Q: The target is a bacterial response regulator: MTLGSQRRALIVEDEYLFAMSLAVDMQALGFDTCDVAANAQDAFLQAMENLPDIVLMDVNLEGGREGIEAARWLREVGDVPVVFVTAYTDRDTVERIHEQVPDAPVIAKTLYRERLPSVVAAVQASW

The starting nanobody, numbered sequentially along the chain, is: QVQLVESVGGLVQPGDSLRLSCAASGPNFNWPLIAWFRQVPGKEREFVSHILPGDETDYADSVEGRFTISRDSAKRTVYLQMNTLAPEDTAAYYCAASLLLVDNLRPVEVYSSWGQGTLVTVSS

In silico complex, binder last:
Amino acid sequence: MTLGSQRRALIVEDEYLFAMSLAVDMQALGFDTCDVAANAQDAFLQAMENLPDIVLMDVNLEGGREGIEAARWLREVGDVPVVFVTAYTDRDTVERIHEQVPDAPVIAKTLYRERLPSVVAAVQASW
Amino acid sequence: QVQLVESVGGLVQPGDSLRLSCAASGPNFNWPLIAWFRQVPGKEREFVSHILPGDETDYADSVEGRFTISRDSAKRTVYLQMNTLAPEDTAAYYCAASLLLVDNLRPVEVYSSWGQGTLVTVSS
Repeated sequence: MTLGSQRRALIVEDEYLFAMSLAVDMQALGFDTCDVAANAQDAFLQAMENLPDIVLMDVNLEGGREGIEAARWLREVGDVPVVFVTAYTDRDTVERIHEQVPDAPVIAKTLYRERLPSVVAAVQASW
Repeated sequence: QVQLVESVGGLVQPGDSLRLSCAASGPNFNWPLIAWFRQVPGKEREFVSHILPGDETDYADSVEGRFTISRDSAKRTVYLQMNTLAPEDTAAYYCAASLLLVDNLRPVEVYSSWGQGTLVTVSS
């Protein structure tokens, strides 16, 4: 828990209270900086200014599946680990995620508190 | 794309034990969920056991208490220890992997990567 090992999370989620809940959980997991973006454009601009160590991405942004393409771009720009946390786990959505961002975990929003710690640990172990 | 390779199975007697391993490899490797399934010819694959990244486990009723799933993250390997084997355990065993964490993790449709399978035969 030192300032010299700062880890930054970027949370891309347009539901403010849920985004804050994710930020609290990520801070407890050792991410000293937890920034929030409410849409794909803001997420991209924030990442380009300061590349995060992990992104928590909602699939449904601005009424569409823009989170999938945003995650793909972030992977291409900085090879940033992406974890999807989303209410949309239907077959078509999961297939599109698998096609565009094949190595990104997908957590159902109803399970985030239960699953986020172990998924983040697994991502960090790959670093 | 995760690649999964099961160890060689075997022919054993009722009451014997056997340990299977599943080695995972590939670039950009992440481990949310690894499972074992088995299949008797002419039947659909059935869930045997899974292990989540935090080492939480689940077992099919037919194997609970006899089979144990475990992980060695340093070796990127998952094991299935099968004790007290019976003829009804005869099957092709497959390891599988998934990045999808939903409520029901037993359906085959949850898993996107599969090993080639290995045969375990328990004499009748």

All structures and effects here are computed from predictions, not measured.

Evaluate E56F+L100I+D103Y: is the predicted binder better, worse or equivalent?

A: Binder E56, in CDR2, forms a salt bridge with target R115 and sits near the like-charged E114. In CDR3, L100 rests on target T89, V94 and V106, and the binder's D103 on target L111. The prediction is far worse, with no reliable pose. Losing the salt bridge or crowding the loop could be responsible, but the mutations cannot be judged separately.

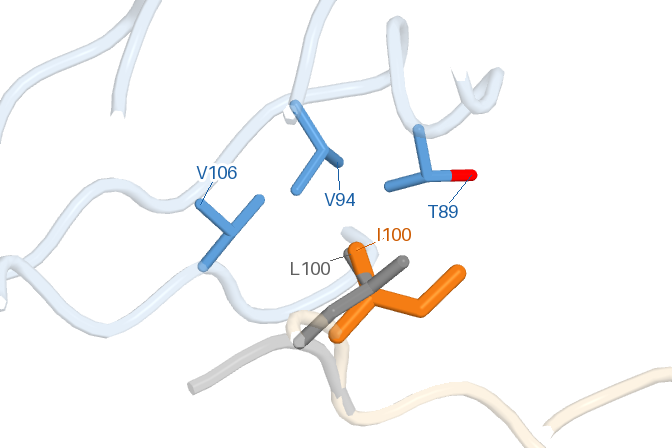
L100I beside target T89, V94 and V106, with the old side chain gray, the new one orange and target residues blue. The close-ups each come from a single predicted structure, whose polar contacts are dashed; only those that persist from model to model count as bonds in the text.

Q: How does G54S alter the modelled interaction?

A: Binder G54, in CDR2, only grazes target S118. The interaction is predicted to be diminished. No dependable pose emerges, so contacts cannot explain it; serine may restrict the loop while adding little packing.

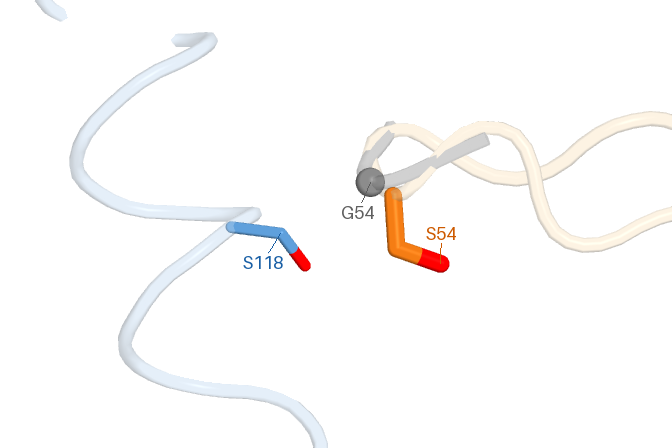
G54S beside target S118.

Q: Is the V102W version expected to beat the best design so far?

A: Binder V102, in CDR3, leans on target T89. No, it is predicted to be a far poorer binder. Its placement becomes uncertain, perhaps because tryptophan is too bulky here.

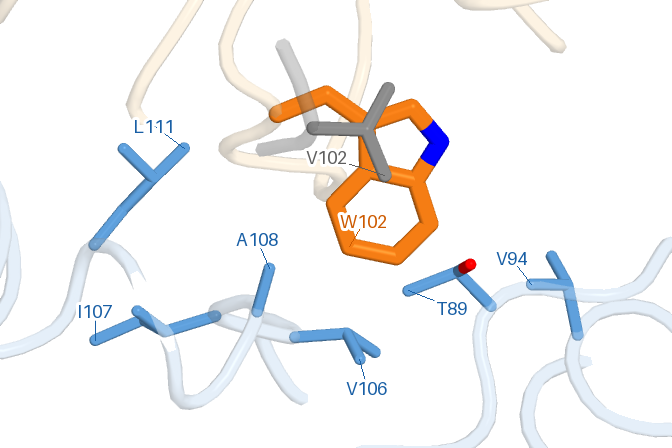
V102W with target T89, V94, V106 and L111.

Q: In what direction, if any, would G54T+L99Q+S112M move predicted binding?

A: Binder G54 skims target S118, and S112 skims H98. Binder L99, in CDR3, lies against target D103, A104 and P105, and its backbone hydrogen-bonds to that of V106. Predicted binding stays about where it is. T54 now packs on target P117 and S118, M112 reaches V94 and H98, and Q99 adds a hydrogen bond to target D103's backbone. Losses elsewhere, including binder L52's contact with target R115, may offset these gains.

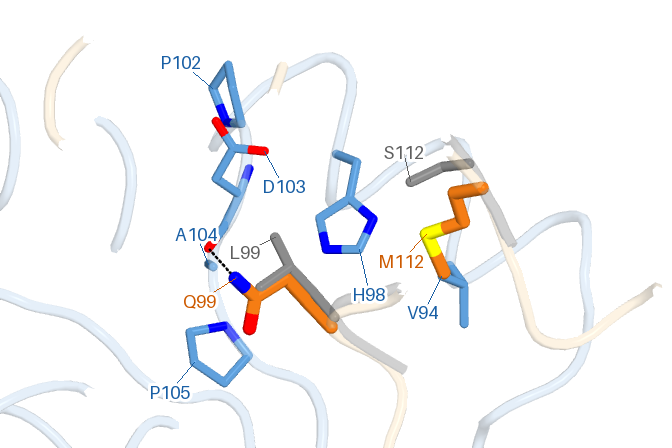
L99Q+S112M with target V94, H98, D103 and P105.

Q: True or false: L52M+L101T strengthens predicted binding.

A: Binder L52, in CDR2, touches target R115. Binder L101, in CDR3, packs on target I107 and R115 and pairs its backbone with V106 and A108. False; predicted binding gets far weaker, without a trustworthy pose. Small, polar threonine may cover the target's strand poorly, though L52M could also contribute.

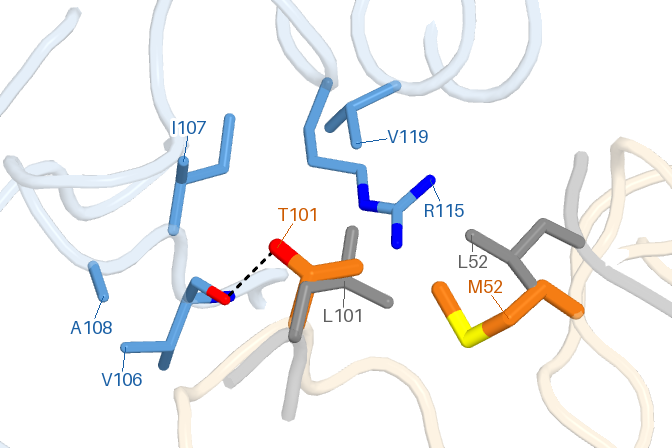
L52M+L101T with target V106, I107, A108 and R115.

Q: Evaluate G54K: better, worse or equivalent in the prediction?

A: The starting design still stands, with G54 just brushing target S118. The predicted binder is worse, and its position is unresolved. A long, charged side chain may fit poorly against this helix.

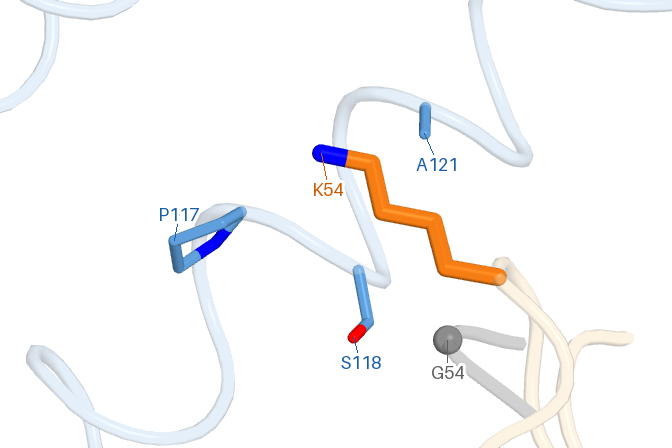
G54K with target P117, S118 and A121.

Q: What does N30Y do to the modelled interaction?

A: Binder N30, in CDR1, hydrogen-bonds to target S126 and the backbone of target D103. The predicted interaction is essentially unaltered. Tyrosine instead packs on target P81, D103, P105 and V123, while binder R76 picks up target W127. The new contacts seem to balance the lost hydrogen bonds.

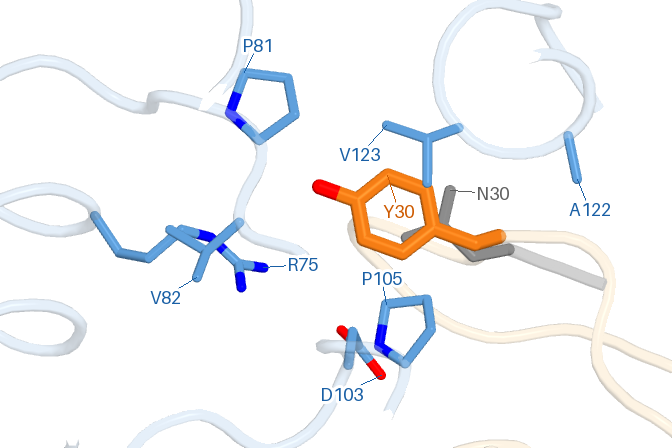
N30Y with target P81, D103, P105 and V123.

Q: Is G54V predicted to outdo the best design so far?

A: Binder G54 makes only glancing contact with target S118. Yes, it is the better predicted binder, and V54 is carried forward. Valine packs on target P117 and S118, and a compact nonpolar group probably suits the proline ring better than serine or lysine does. The surroundings shift too: binder F29 and I34 reach target W127, and W31 hydrogen-bonds to target D103, while binder N28, L52 and D103 lose packing.

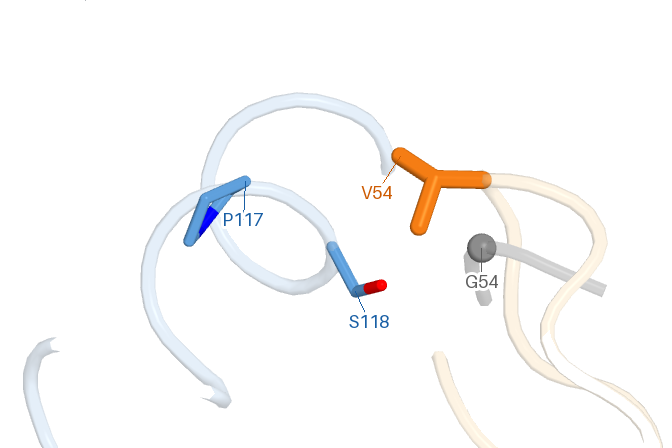
G54V beside target P117 and S118.

Q: Which way, if any, would L99Y move predicted binding?

A: Binder L99 now touches target H98, D103, A104 and P105, with its backbone paired to V106. Predicted binding moves downward. Tyrosine keeps the pairing and the packing on target D103 and P105, but loses H98 and A104. The contacts just gained by binder F29, W31 and I34 also disappear, so the ring may unsettle this arrangement of the loops.

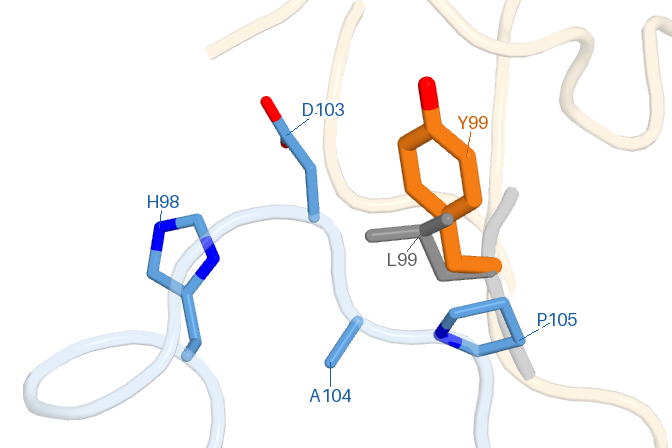
L99Y with target H98, D103, A104 and P105.

Q: True or false: N30L+L99Y strengthens predicted binding.

A: In the best design so far, binder N30 only brushes target D103, A122, V123 and W127, while L99 lies on H98 and D103 through P105. True, predicted binding improves, and both mutations are kept. L30 packs on target P105, A122 and V123, Y99 covers D103 through P105, and the binder's first residues hydrogen-bond to target D103 through their backbone. Since L99Y alone does worse, N30L makes the difference, probably by matching a nonpolar patch that asparagine hardly uses.

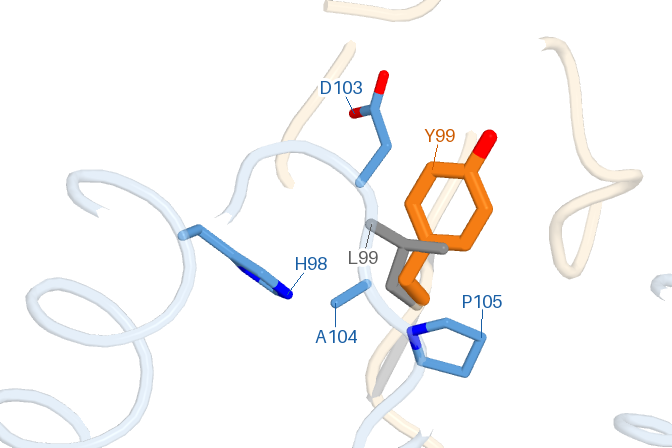
L99Y with target H98, D103, A104 and P105.

Q: Evaluate L101W: a better, worse or equivalent predicted binder?

A: Binder L101 currently packs on target R115 and pairs its backbone with V106. The predicted binder is better, so W101 stays. Tryptophan spans target V106, I107, R115, S118 and V119, and backbone pairing with A108 returns. Its broad ring probably fills the space between strand and helix more completely than leucine.

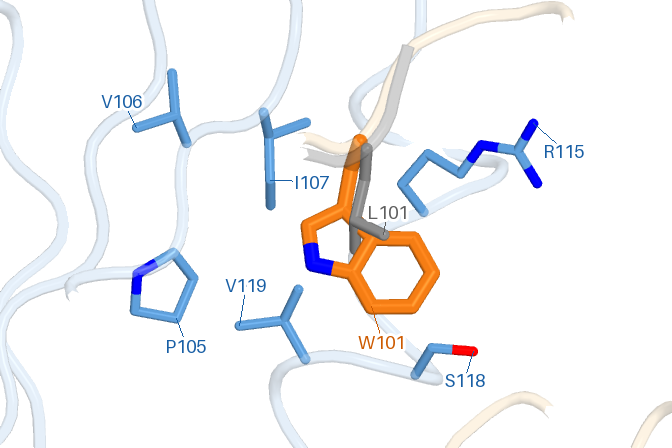
L101W with target V106, I107, R115, S118 and V119.

Q: How does V54D change the modelled interaction?

A: Binder V54 rests on target P117 and S118. The predicted interaction is diminished. Aspartate keeps S118 but loses P117, and binder P53 and W101 shift their contacts. A charged group is probably a poor substitute for valine against proline.

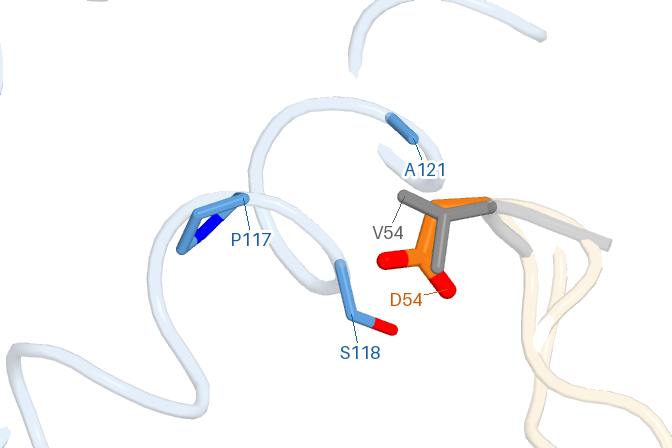
V54D with target P117, S118 and A121.

Q: Is L30P expected to improve on the best design so far?

A: Binder L30 sits on target P105 and V123. No, it is predicted to be far poorer. Proline touches the same residues, and binder A24 and F29 even gain target W127, so the contacts do not explain the drop. Proline's rigid backbone may strain CDR1.

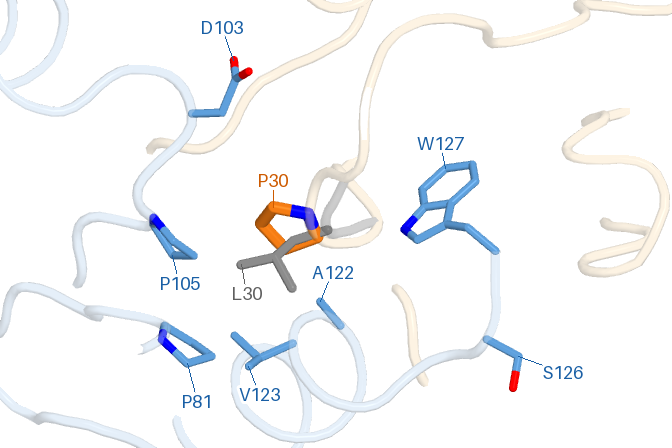
L30P with target P105, V123 and W127.

Q: In what direction, if any, does Y99F shift predicted binding?

A: Binder Y99 packs on target D103 and P105 and pairs its backbone with V106. Predicted binding stays put, and Y99 remains. Phenylalanine makes the same contacts, suggesting that the hydroxyl adds little.

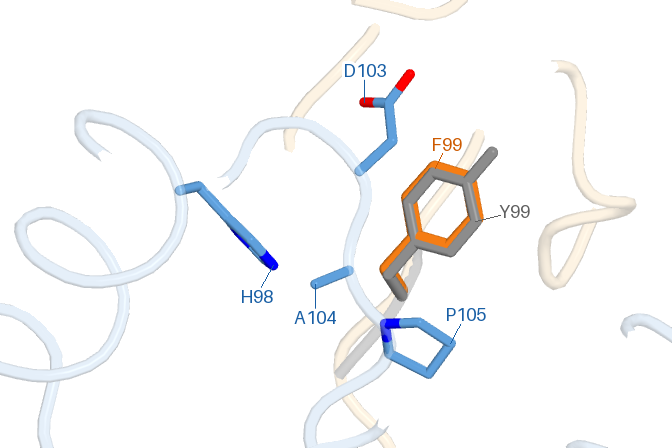
Y99F with target D103, A104 and P105.

Q: True or false: L30K strengthens predicted binding.

A: Binder L30 covers target P105 and V123. False; predicted binding is far weaker, and no convincing pose remains. Placing a charge against this nonpolar patch is probably costly.

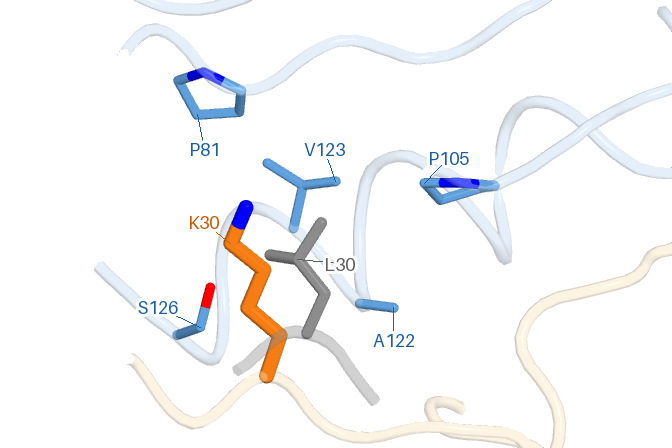
L30K with target P105, A122 and V123.

Q: Evaluate V54D+N104D: better, worse or equivalent as predicted?

A: Binder V54 touches target P117 and S118, while N104, in CDR3, has no consistent target contact. The predicted binder is worse. D54 again loses P117, and D104 makes no lasting contact either. Binder W101 gains a hydrogen bond to target S118 but loses packing on V106. The result resembles V54D alone, with no evident rescue from N104D.

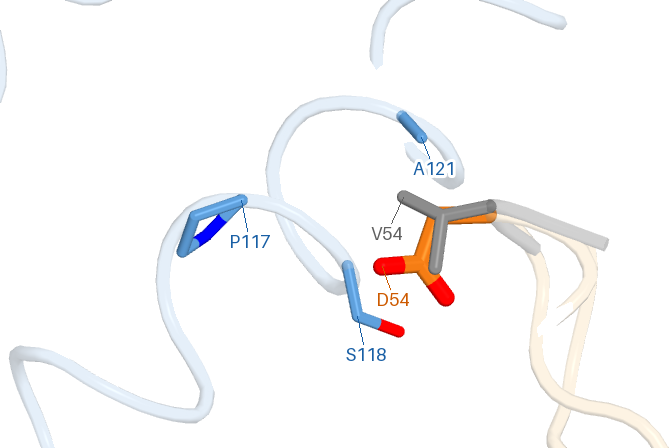
V54D with target P117, S118 and A121.

Q: How does V54D+D58N+Y111F alter the modelled interaction?

A: Binder V54 lies against target P117 and S118; neither D58 in CDR2 nor Y111 in CDR3 consistently touches the target. The predicted interaction is enhanced, and all three mutations are kept. D54 packs on and hydrogen-bonds to target S118, while N58 and F111 still make no stable contact. Because V54D alone does worse, one or both companions must matter, though the contacts do not show how. D58N might offset the added negative charge, or either might reshape a loop.

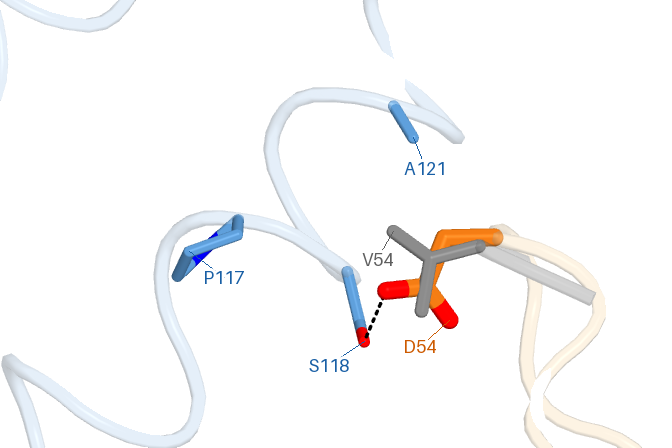
V54D with target P117, S118 and A121.

Q: Which design is best overall?

A: This last one, carrying N30L+G54D+D58N+L99Y+L101W+Y111F relative to the start. It is predicted to bind far better than the starting nanobody, with a confidently modelled interface.

Its sequence is: QVQLVESVGGLVQPGDSLRLSCAASGPNFLWPLIAWFRQVPGKEREFVSHILPDDETNYADSVEGRFTISRDSAKRTVYLQMNTLAPEDTAAYYCAASYLWVDNLRPVEVFSSWGQGTLVTVSS

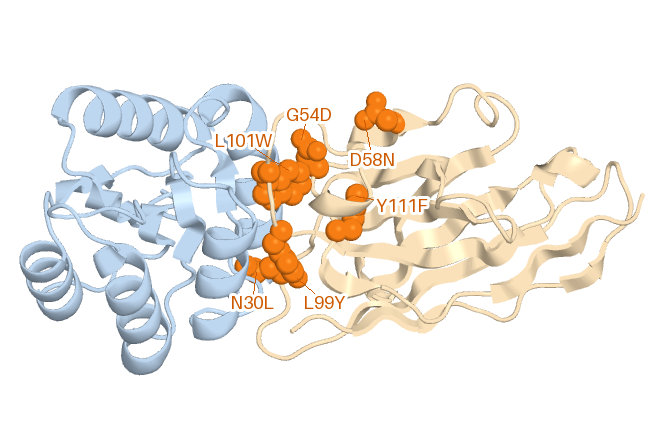
The final complex, with the target pale blue, the binder pale orange and side chains that differ from the start as orange spheres.

Q: What does this target want from a binder?

A: The predictions favor a CDR3 that pairs its backbone with the target's strand at V106 and A108, flanked by nonpolar packing. Binder position 101 does best with tryptophan, reaching target I107, R115, S118 and V119. Position 30 favors leucine against target P105 and V123. Alongside that leucine, tyrosine or phenylalanine serves at 99 against target D103 and P105, although tyrosine loses to leucine at 99 while N30 remains. Binder L100 and V102 stay in place, covering target T89, V94 and V106 between them.

At binder position 54, facing target P117 and S118, the predictions favor compact valine, or aspartate when accompanied by D58N+Y111F. They disfavor serine or lysine at 54, proline or lysine at 30, and tryptophan at 102. The combinations E56F+L100I+D103Y and L52M+L101T are also best avoided, though no single mutation in either can be blamed.